# Side-chain swaps in an antibody Fv against a bacterial response regulator

Target, a Lactobacillales response regulator transcription factor (possibly a single domain): MKITINIDKNAEETGDFTLHELTDDLQKIISQLQNQNFKLIASKNEQKYQLDFDKITSIYAQNKKVYLHMDDQQEFTVAYSLSALTEKLPPHFLRISASEIVNANKISHFEFTFGGKIKIFFTTTGYTYSSRSYLKNIKEYFGL

Starting antibody Fv: VH: QVQLQESGPGLVAPSQSLSITCTVSGFSLTTFAVNWVRQPPGKGLEWLGMIRTDGKASYNSALKSRLSISKDNSKSQVFLKMNSLHTDDTARYYCARLMWQSLDYWGQGTTLTVSS VL: DIVLTQSPASLSASVGETVTITCRASGNIDNKLAWYQQKQGKSPQLLVYYASRLGDGVPSRFSGSGSGTQYSLKINSLQPEDFGSYYCQHGDDNSLTFGGGTKLEIK

Backbone model:
């Protein structure tokens, strides 16, 4: 694919693609380009915060609420489903179960358990488990 | 290795004030909140309050008017102050590290006796 | 404010038995429940967090379960070192509360 880049501070930022076909891999790249400016707004104590992705450890769903844990152990709520967050967040945010997304940059190590689940330890403290149906995401990201 | 160590006066008269210091090692007070918990002799655990990573404190509502929690990040120290002591404040006082919603490491505790 | 009610308040059991301790919350706590063991004269030690996740180094004979307002700690095949007091706890990054405790004694 030939790519030409034009920089014009006065123009609206656009991208145009001419393709023989739209492959799944190319569609993923296009989706990342569309979401590059996504800002995650979270709530705590009735106040709104724009969060730094590099400081997020994990995001989990429970009882129709979505909670987010930061590296400093603070907890926030977010008004997005895990499915929506999987599409909008950078690719190092991995869906590891129906109820949890983890920041791969915050994983210390893994333990492979009986039954094919992976126990995931965070760089600070604590752990979680991947579910069996989400192991593909982890294996693909880490080359396992 | 993560450690917490409480130090306090041991014996204090009623109506006086308590000051207890928690010295921590193996982690940063900018990364983990620290909680204070007390246990009267033969009784259960009572949460007193915490100091969060950003330096803001929260307190048990029943004791809030008598409590003050602060910290010095550079010295790895957390401070509990309690005013207007009564004999019912006799207890073992613990500091403990918050890991999300639970206390994963505890100090040994220090005993406070409030007696004339 | 969430109130935690533990039961039983005391329990006698023999080595090798299986016991269950319960913790009821006054409202839904979204699995934000921990369990602690406290041996006589010692500090509490974390056993379970997030209702069902074992703390580091905790023997697998301990397990936590539950959801909503109802939670349990199960101890399979009791060992002599398991006798002591057990507490449930709910909290967040703003406040914590403890259950009243359960004393587990040797029969």
């Amino acid at each position: 694919m030939k790519i030409t880049i034009n920089i014009d501070k006065n123009a609206e930022e656009t991208g145009d693609f001419t393709l023989h076909e739209l492959t799944d891999d190319l569609q993923k790249i296009i989706s990342q380009l569309q979401n590059q400016n996504f800002k995650l707004i979270a709530s705590k104590n009735e106040q709104k915060y724009q969060l730094d992705f590099d400081k997020i450890t994990s995001i989990y769903a429970q009882n129709k609420k979505v909670y987010l844990h930061m590296d400093d152990q603070q907890e926030f709520t977010v008004a997005y489903s895990l499915s929506a967050l999987t599409e909008k967040l950078p690719p190092h945010f991995l869906r590891i179960s129906a109820s949890e997304i983890v920041n791969a940059n915050k994983i210390s190590h893994f333990e492979f358990t009986f039954g094919g689940k992976i126990k995931i330890f965070f760089t600070t403290t604590g752990y979680t488990y991947s579910s069996r149906s989400y192991l593909k995401n982890i294996k693909e990201y880490f080359g396992l | 290795q993560v450690q917490l160590q409480e130090s306090g006066p041991g014996l204090v008269a009623p109506s006086q004030s308590l000051s207890i210091t928690c010295t921590v090692s193996g982690f940063s007070l900018t990364t983990f909140a620290v909680n204070w918990v007390r246990q009267p002799p033969g009784k259960g655990l009572e949460w007193l309050g915490m100091i969060r990573t950003d330096g803001k404190a929260s307190y048990n509502s029943a004791l809030k008017s008598r409590l003050s929690i602060s910290k010095d990040n550079s010295k790895s120290q957390v401070f509990l102050k309690m005013n207007s002591l009564h004999t019912d404040d006799t207890a073992r006082y613990y500091c403990a590290r918050l890991m999300w919603q639970s206390l994963d490491y505890w100090g040994q505790g220090t005993t406070l006796t409030v007696s004339s | 404010d969430i109130v935690l009610t533990q039961s039983p308040a005391s329990l006698s059991a023999s080595v090798g038995e299986t016991v269950t301790i319960t913790c009821r919350a006054s409202g839904n706590i979204d699995n934000k429940l921990a369990w602690y063991q406290q041996k006589q004269g010692k500090s509490p030690q974390l056993l379970v967090y997030y209702a069902s996740r074992l703390g580091d180094g905790v023997p697998s004979r301990f397990s936590g379960s539950g959801s909503g307002t109802q939670y349990s700690l199960k101890i399979n095949s009791l060992q002599p070192e398991d006798f002591g007091s057990y507490y449930c706890q709910h909290g967040d990054d703003n406040s914590l509360t403890f259950g009243g405790g359960t004393k587990l004694e040797i029969k």

The target's site was mostly β-strand, with aromatic residues (Tyr60, Tyr67, His69, Phe122, Tyr127) and charged ones (Lys44, Lys65, Glu75, Glu100), bordered by polar loops.

HC and LC mark the binder's heavy and light chains, each numbered sequentially; unmarked residues belong to the target. Each variant was compared with the incumbent, the best design up to that point. All structures and effects on binding were computed, and none was measured.

## 1. LC Y49R

The framework swap LC Y49R left the prediction about level, so the incumbent stayed. LC Tyr49 had rested against Tyr127 and hydrogen-bonded to its backbone, whereas arginine found no lasting partner. LC Asp56 came to lie against Tyr127, which may have offset the loss.

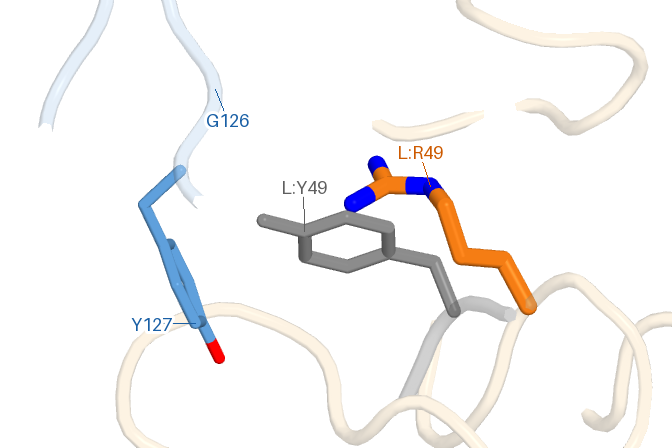
LC Y49R near Gly126 and Tyr127, with the old side chain gray, the new one orange and target residues blue. Each close-up shows one of several predicted models, with close polar atoms joined by dashes; the description keeps to bonds found in a majority of the models.

## 2. HC F32L

HC F32L, in CDR-H1, came out far behind in the prediction. The phenylalanine had lain against Gln73 and Thr125, and with leucine the complex could not be modelled reliably. Leucine is also hydrophobic, so the ring's size and flat face probably mattered.

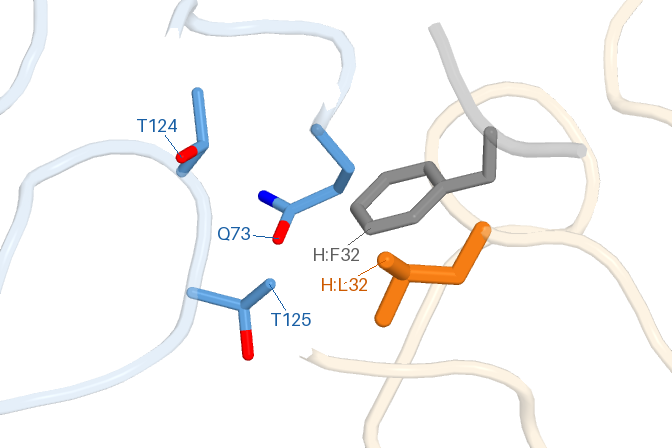
HC F32L beside Gln73, Thr124 and Thr125.

## 3. LC N28Q

LC N28Q, in CDR-L1, brought a predicted gain and became the incumbent. Asparagine had hydrogen-bonded to Asn63; glutamine, one methylene longer, leaned against it instead. New hydrogen bonds joined LC Tyr50 to Tyr60 and LC Asn94 to Asn45, so the benefit may have come from small adjustments across the interface.

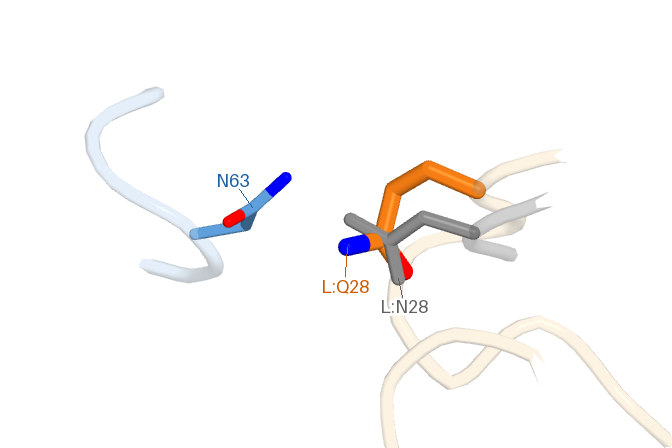
LC N28Q next to Asn63.

## 4. HC A33G

HC A33G, in CDR-H1, ranked better and was carried forward alongside LC N28Q. Neither alanine nor glycine held a steady contact with the target. Elsewhere, HC Trp100 settled against Tyr60 and gave up some contact with Gln73, while LC Tyr50 moved its hydrogen bond from Tyr60 to Gln62. Removing the methyl group may have given nearby loops room to adjust.

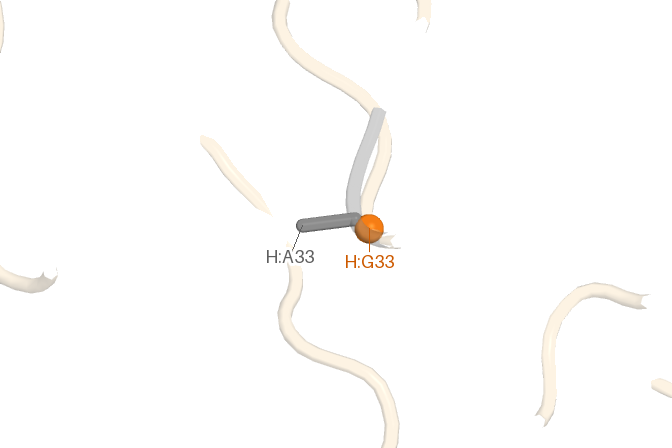
HC A33G, with no target residue close enough to be drawn.

## 5. LC Y50R

A large predicted loss followed LC Y50R in CDR-L2. Tyrosine had both touched Tyr60 and hydrogen-bonded to Gln62, and arginine kept only the Tyr60 contact. The binder shifted, separating HC Phe32 from Gln73 and HC Thr53 from Asp72, and a new salt bridge from LC Asp56 to Lys119 did not compensate. The rigid ring may have helped set the binder's orientation.

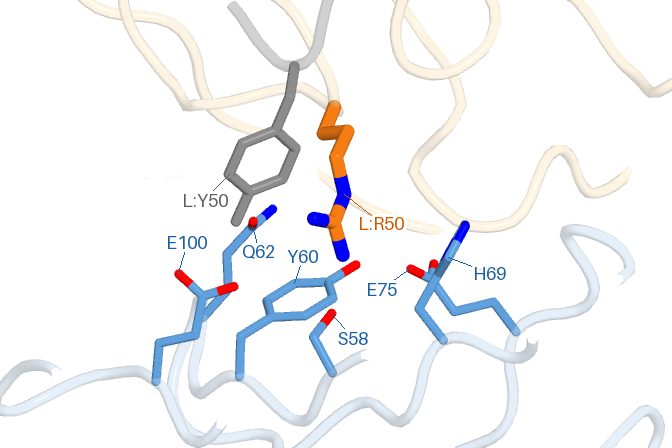
LC Y50R among Tyr60, Gln62, His69 and Glu75.

## 6. LC N94H

With LC N94H, in CDR-L3, the design ranked much worse. Asparagine's hydrogen bond to Asn45 disappeared, and histidine made no stable contact in its place. The contacts of HC Trp100 with Tyr60 and LC Tyr50 with Gln62 also went. A small amide probably suited this polar loop better than a bulkier ring did.

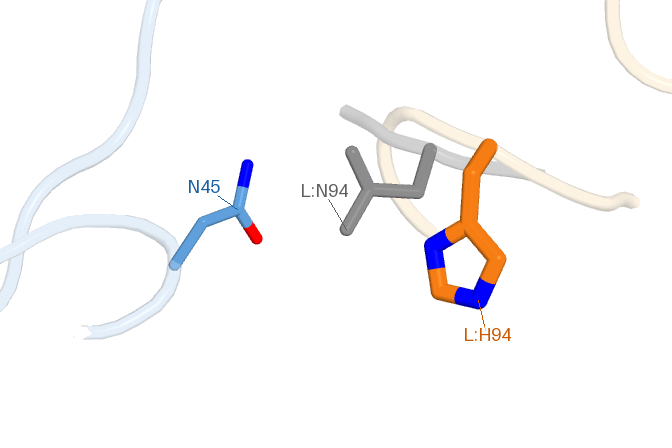
LC N94H beside Asn45.

## 7. LC N31D

LC N31D, in CDR-L1, fell well behind in the prediction. Aspartate still hydrogen-bonded to Gln62 but lost asparagine's snug fit against it, and HC Trp100 left Tyr60. The two side chains are nearly the same shape, which suggests that the cost lay in losing the amide donor or in placing a second negative charge beside LC Asp30.

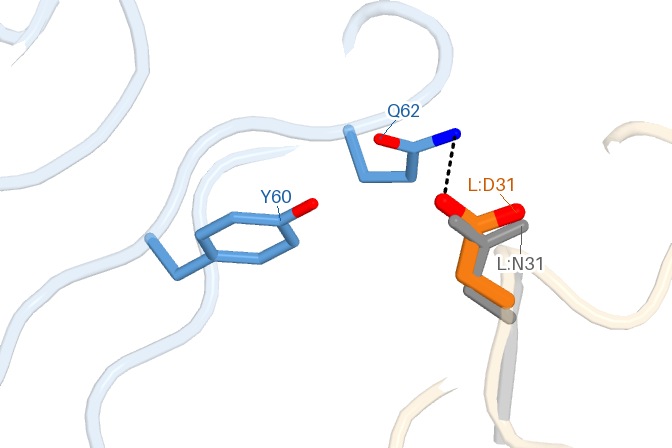
LC N31D near Tyr60 and Gln62.

## 8. LC D93K

The charge reversal LC D93K, in CDR-L3, produced a large predicted loss. Aspartate had formed a salt bridge with Lys44 and a hydrogen bond to the Glu75 backbone. The lysine variant had no dependable placement on the target, plausibly because attraction to Lys44 had turned into repulsion.

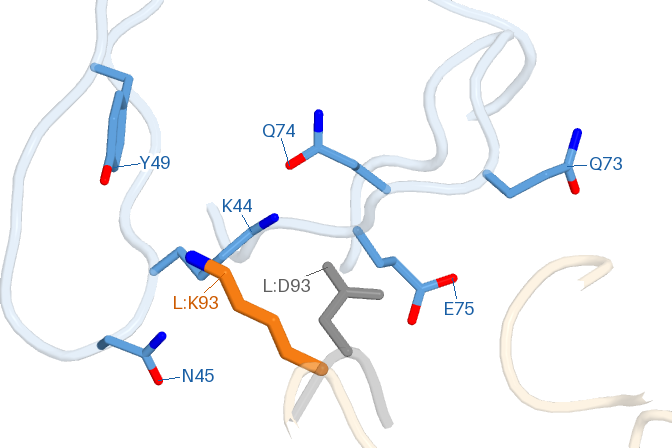
LC D93K near Lys44, Asn45 and Glu75, with the variant laid onto the earlier design's pose.

## 9. LC K32N

LC K32N, in CDR-L1, ranked far worse. Lysine had lain along Tyr67 and paired its charged tip with Glu75. Asparagine, short and neutral, was poorly equipped for either job, which may explain why the modelled arrangement became uncertain.

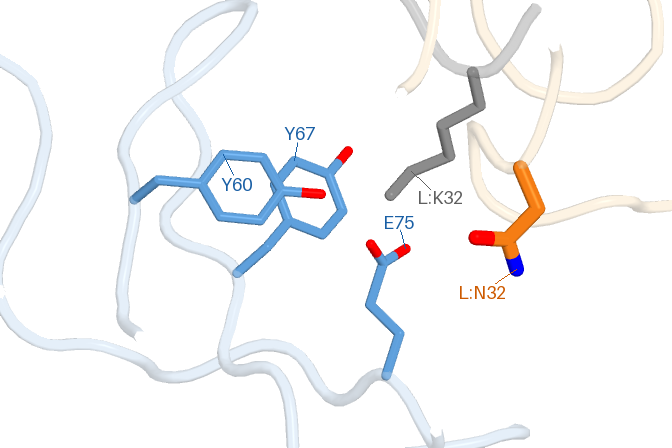
LC K32N with Tyr60, Tyr67 and Glu75.

## 10. LC D30N

The prediction put LC D30N, in CDR-L1, far behind the incumbent. Aspartate had hydrogen-bonded to Asn63 and Tyr67, rested against the Tyr67 ring and formed a salt bridge with Lys65. With asparagine, no trustworthy complex emerged. Because the swap preserved shape, the charged carboxylate was probably what this cluster needed.

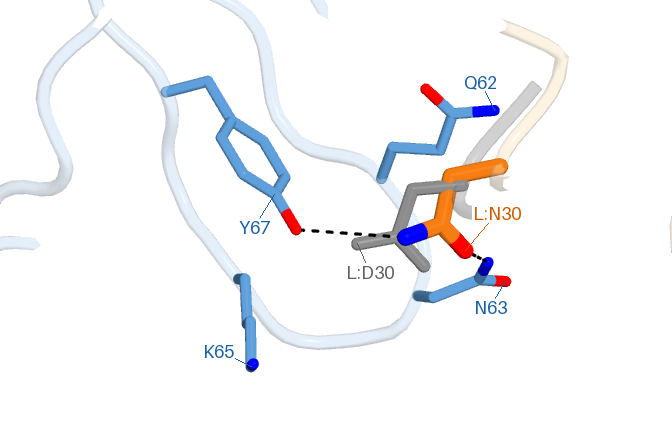
LC D30N facing Gln62, Asn63, Lys65 and Tyr67.

## 11. HC T31N

HC T31N, in CDR-H1, carried a large predicted loss. Threonine had only grazed Asp71, Asp72, Gln73 and Thr124, and asparagine was similarly peripheral. However, HC Trp100 moved from Tyr60 and Phe122 toward Thr57 and Gln73. The slight contacts at the swapped position did not explain that rearrangement.

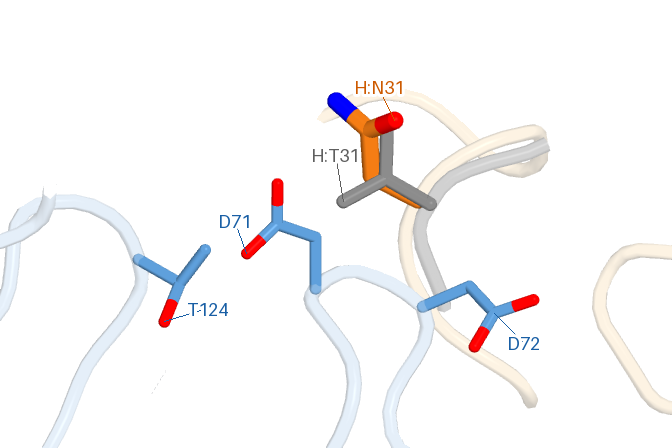
HC T31N near Asp71, Asp72 and Thr124.

## 12. HC R97Y

HC R97Y, at the base of CDR-H3, ranked much worse. Arginine had merely brushed Thr125, yet the tyrosine variant could not be placed with confidence. So light a contact could hardly account for this. Arginine here often braces CDR-H3 in antibodies, and it may have done so in this one.

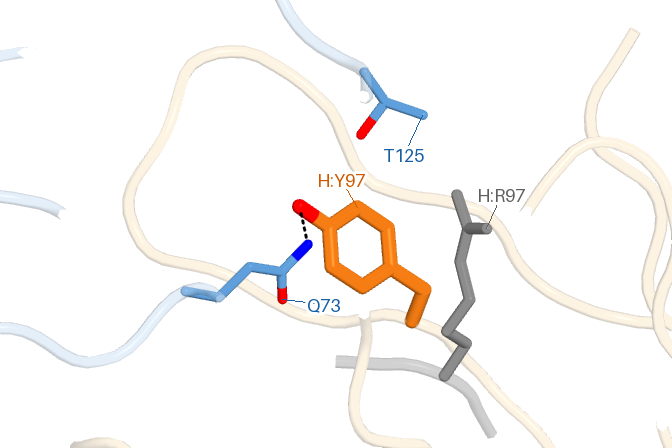
HC R97Y near Gln73 and Thr125.

## 13. HC D54Y

HC D54Y, in CDR-H2, came out well behind in the prediction. Aspartate had skimmed Gln74, and tyrosine only skimmed Asp72. Neighbouring HC Thr53 lost its close fit against Asp72, and HC Trp100 left Tyr60 and Phe122. The large ring may have disturbed the loop without gaining a useful surface to rest on.

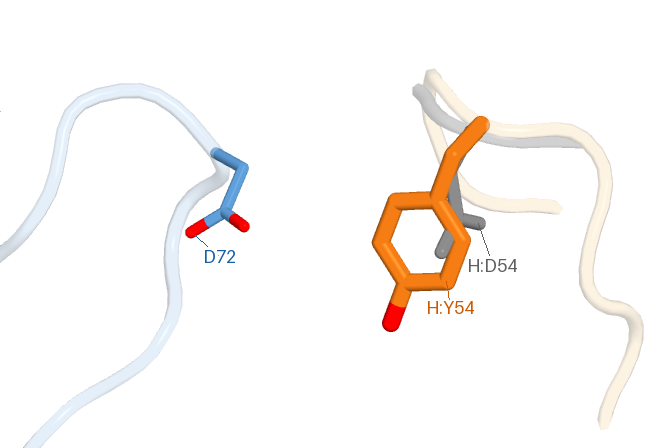
HC D54Y beside Asp72, with the old binder laid onto the new pose.

## 14. HC W100R

HC W100R, in CDR-H3, gave a large predicted loss. Tryptophan had nestled against Tyr60, His69 and Phe122 while its backbone hydrogen-bonded to Gln73. Arginine left the binding geometry unresolved. Although arginine can stack on aromatic rings, it was probably too flexible and polar to replace the broad indole.

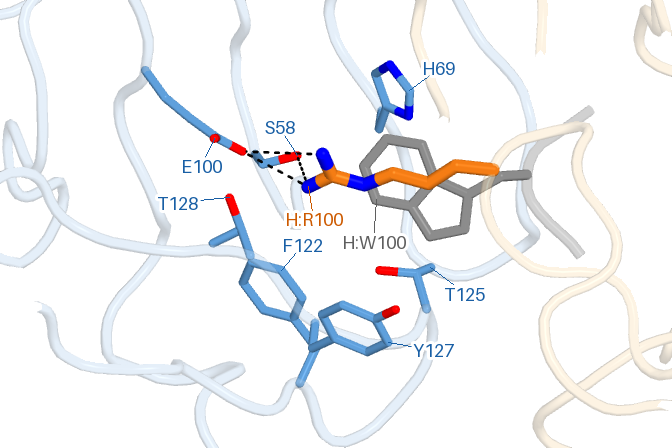
HC W100R among His69, Glu100, Phe122 and Tyr127.

## 15. HC R97I

HC R97I, at the base of CDR-H3, ranked far worse. As with tyrosine, replacing an arginine that scarcely reached Thr125 left no reliable model of the complex. An aromatic and a branched aliphatic residue had both fared badly, suggesting that arginine's charge or hydrogen bonding supported the binder's own structure.

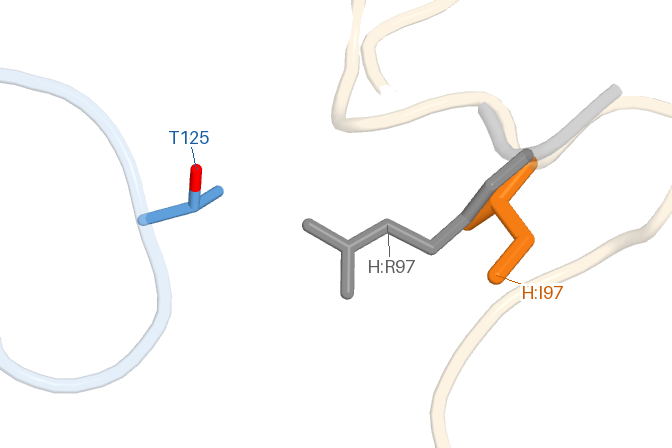
HC R97I near Thr125, with the variant laid onto the earlier design's pose.

## The resulting design

The best design combined LC N28Q/HC A33G. It came out far ahead of the start in the prediction, and its modelled interface was moderately confident.

Final sequence: VH: QVQLQESGPGLVAPSQSLSITCTVSGFSLTTFGVNWVRQPPGKGLEWLGMIRTDGKASYNSALKSRLSISKDNSKSQVFLKMNSLHTDDTARYYCARLMWQSLDYWGQGTTLTVSS VL: DIVLTQSPASLSASVGETVTITCRASGQIDNKLAWYQQKQGKSPQLLVYYASRLGDGVPSRFSGSGSGTQYSLKINSLQPEDFGSYYCQHGDDNSLTFGGGTKLEIK

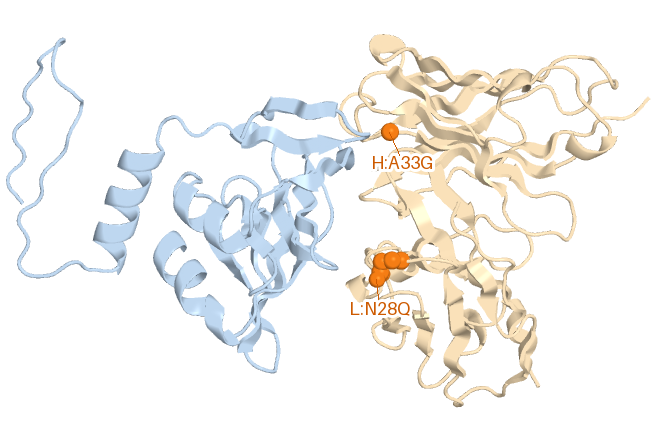
The whole final complex, with the target pale blue, the binder pale orange and the side chains that differ from the start as orange spheres.

## What this target wants from a binder

The predictions favored aromatic side chains at the core: HC Trp100 against Tyr60, His69 and Phe122, LC Tyr50 against Tyr60 and Gln62, and HC Phe32 against Gln73, Thr124 and Thr125. They also favored matched charges, with LC Asp30 facing Lys65, LC Asp93 facing Lys44 and LC Lys32 reaching past Tyr67 to Glu75.

Neutral amides suited the polar edges, namely LC Gln28 at Asn63, LC Asn31 at Gln62 and LC Asn94 at Asn45. Where direct contact was slight or absent, the models preferred HC Thr31, HC Gly33, HC Asp54 and HC Arg97, perhaps for their effects on loop shape. LC position 49 tolerated tyrosine or arginine. The salt bridge from LC Arg53 to Glu100 and the hydrogen bonds from HC Thr53 to Asp72 and HC Gln101 to Glu75 were also present, but those positions were never varied.

The changes to avoid, by these predictions, were replacing the core rings, neutralizing or reversing paired charges, adding a negative charge at LC position 31, and putting bulky rings at LC position 94 or HC position 54.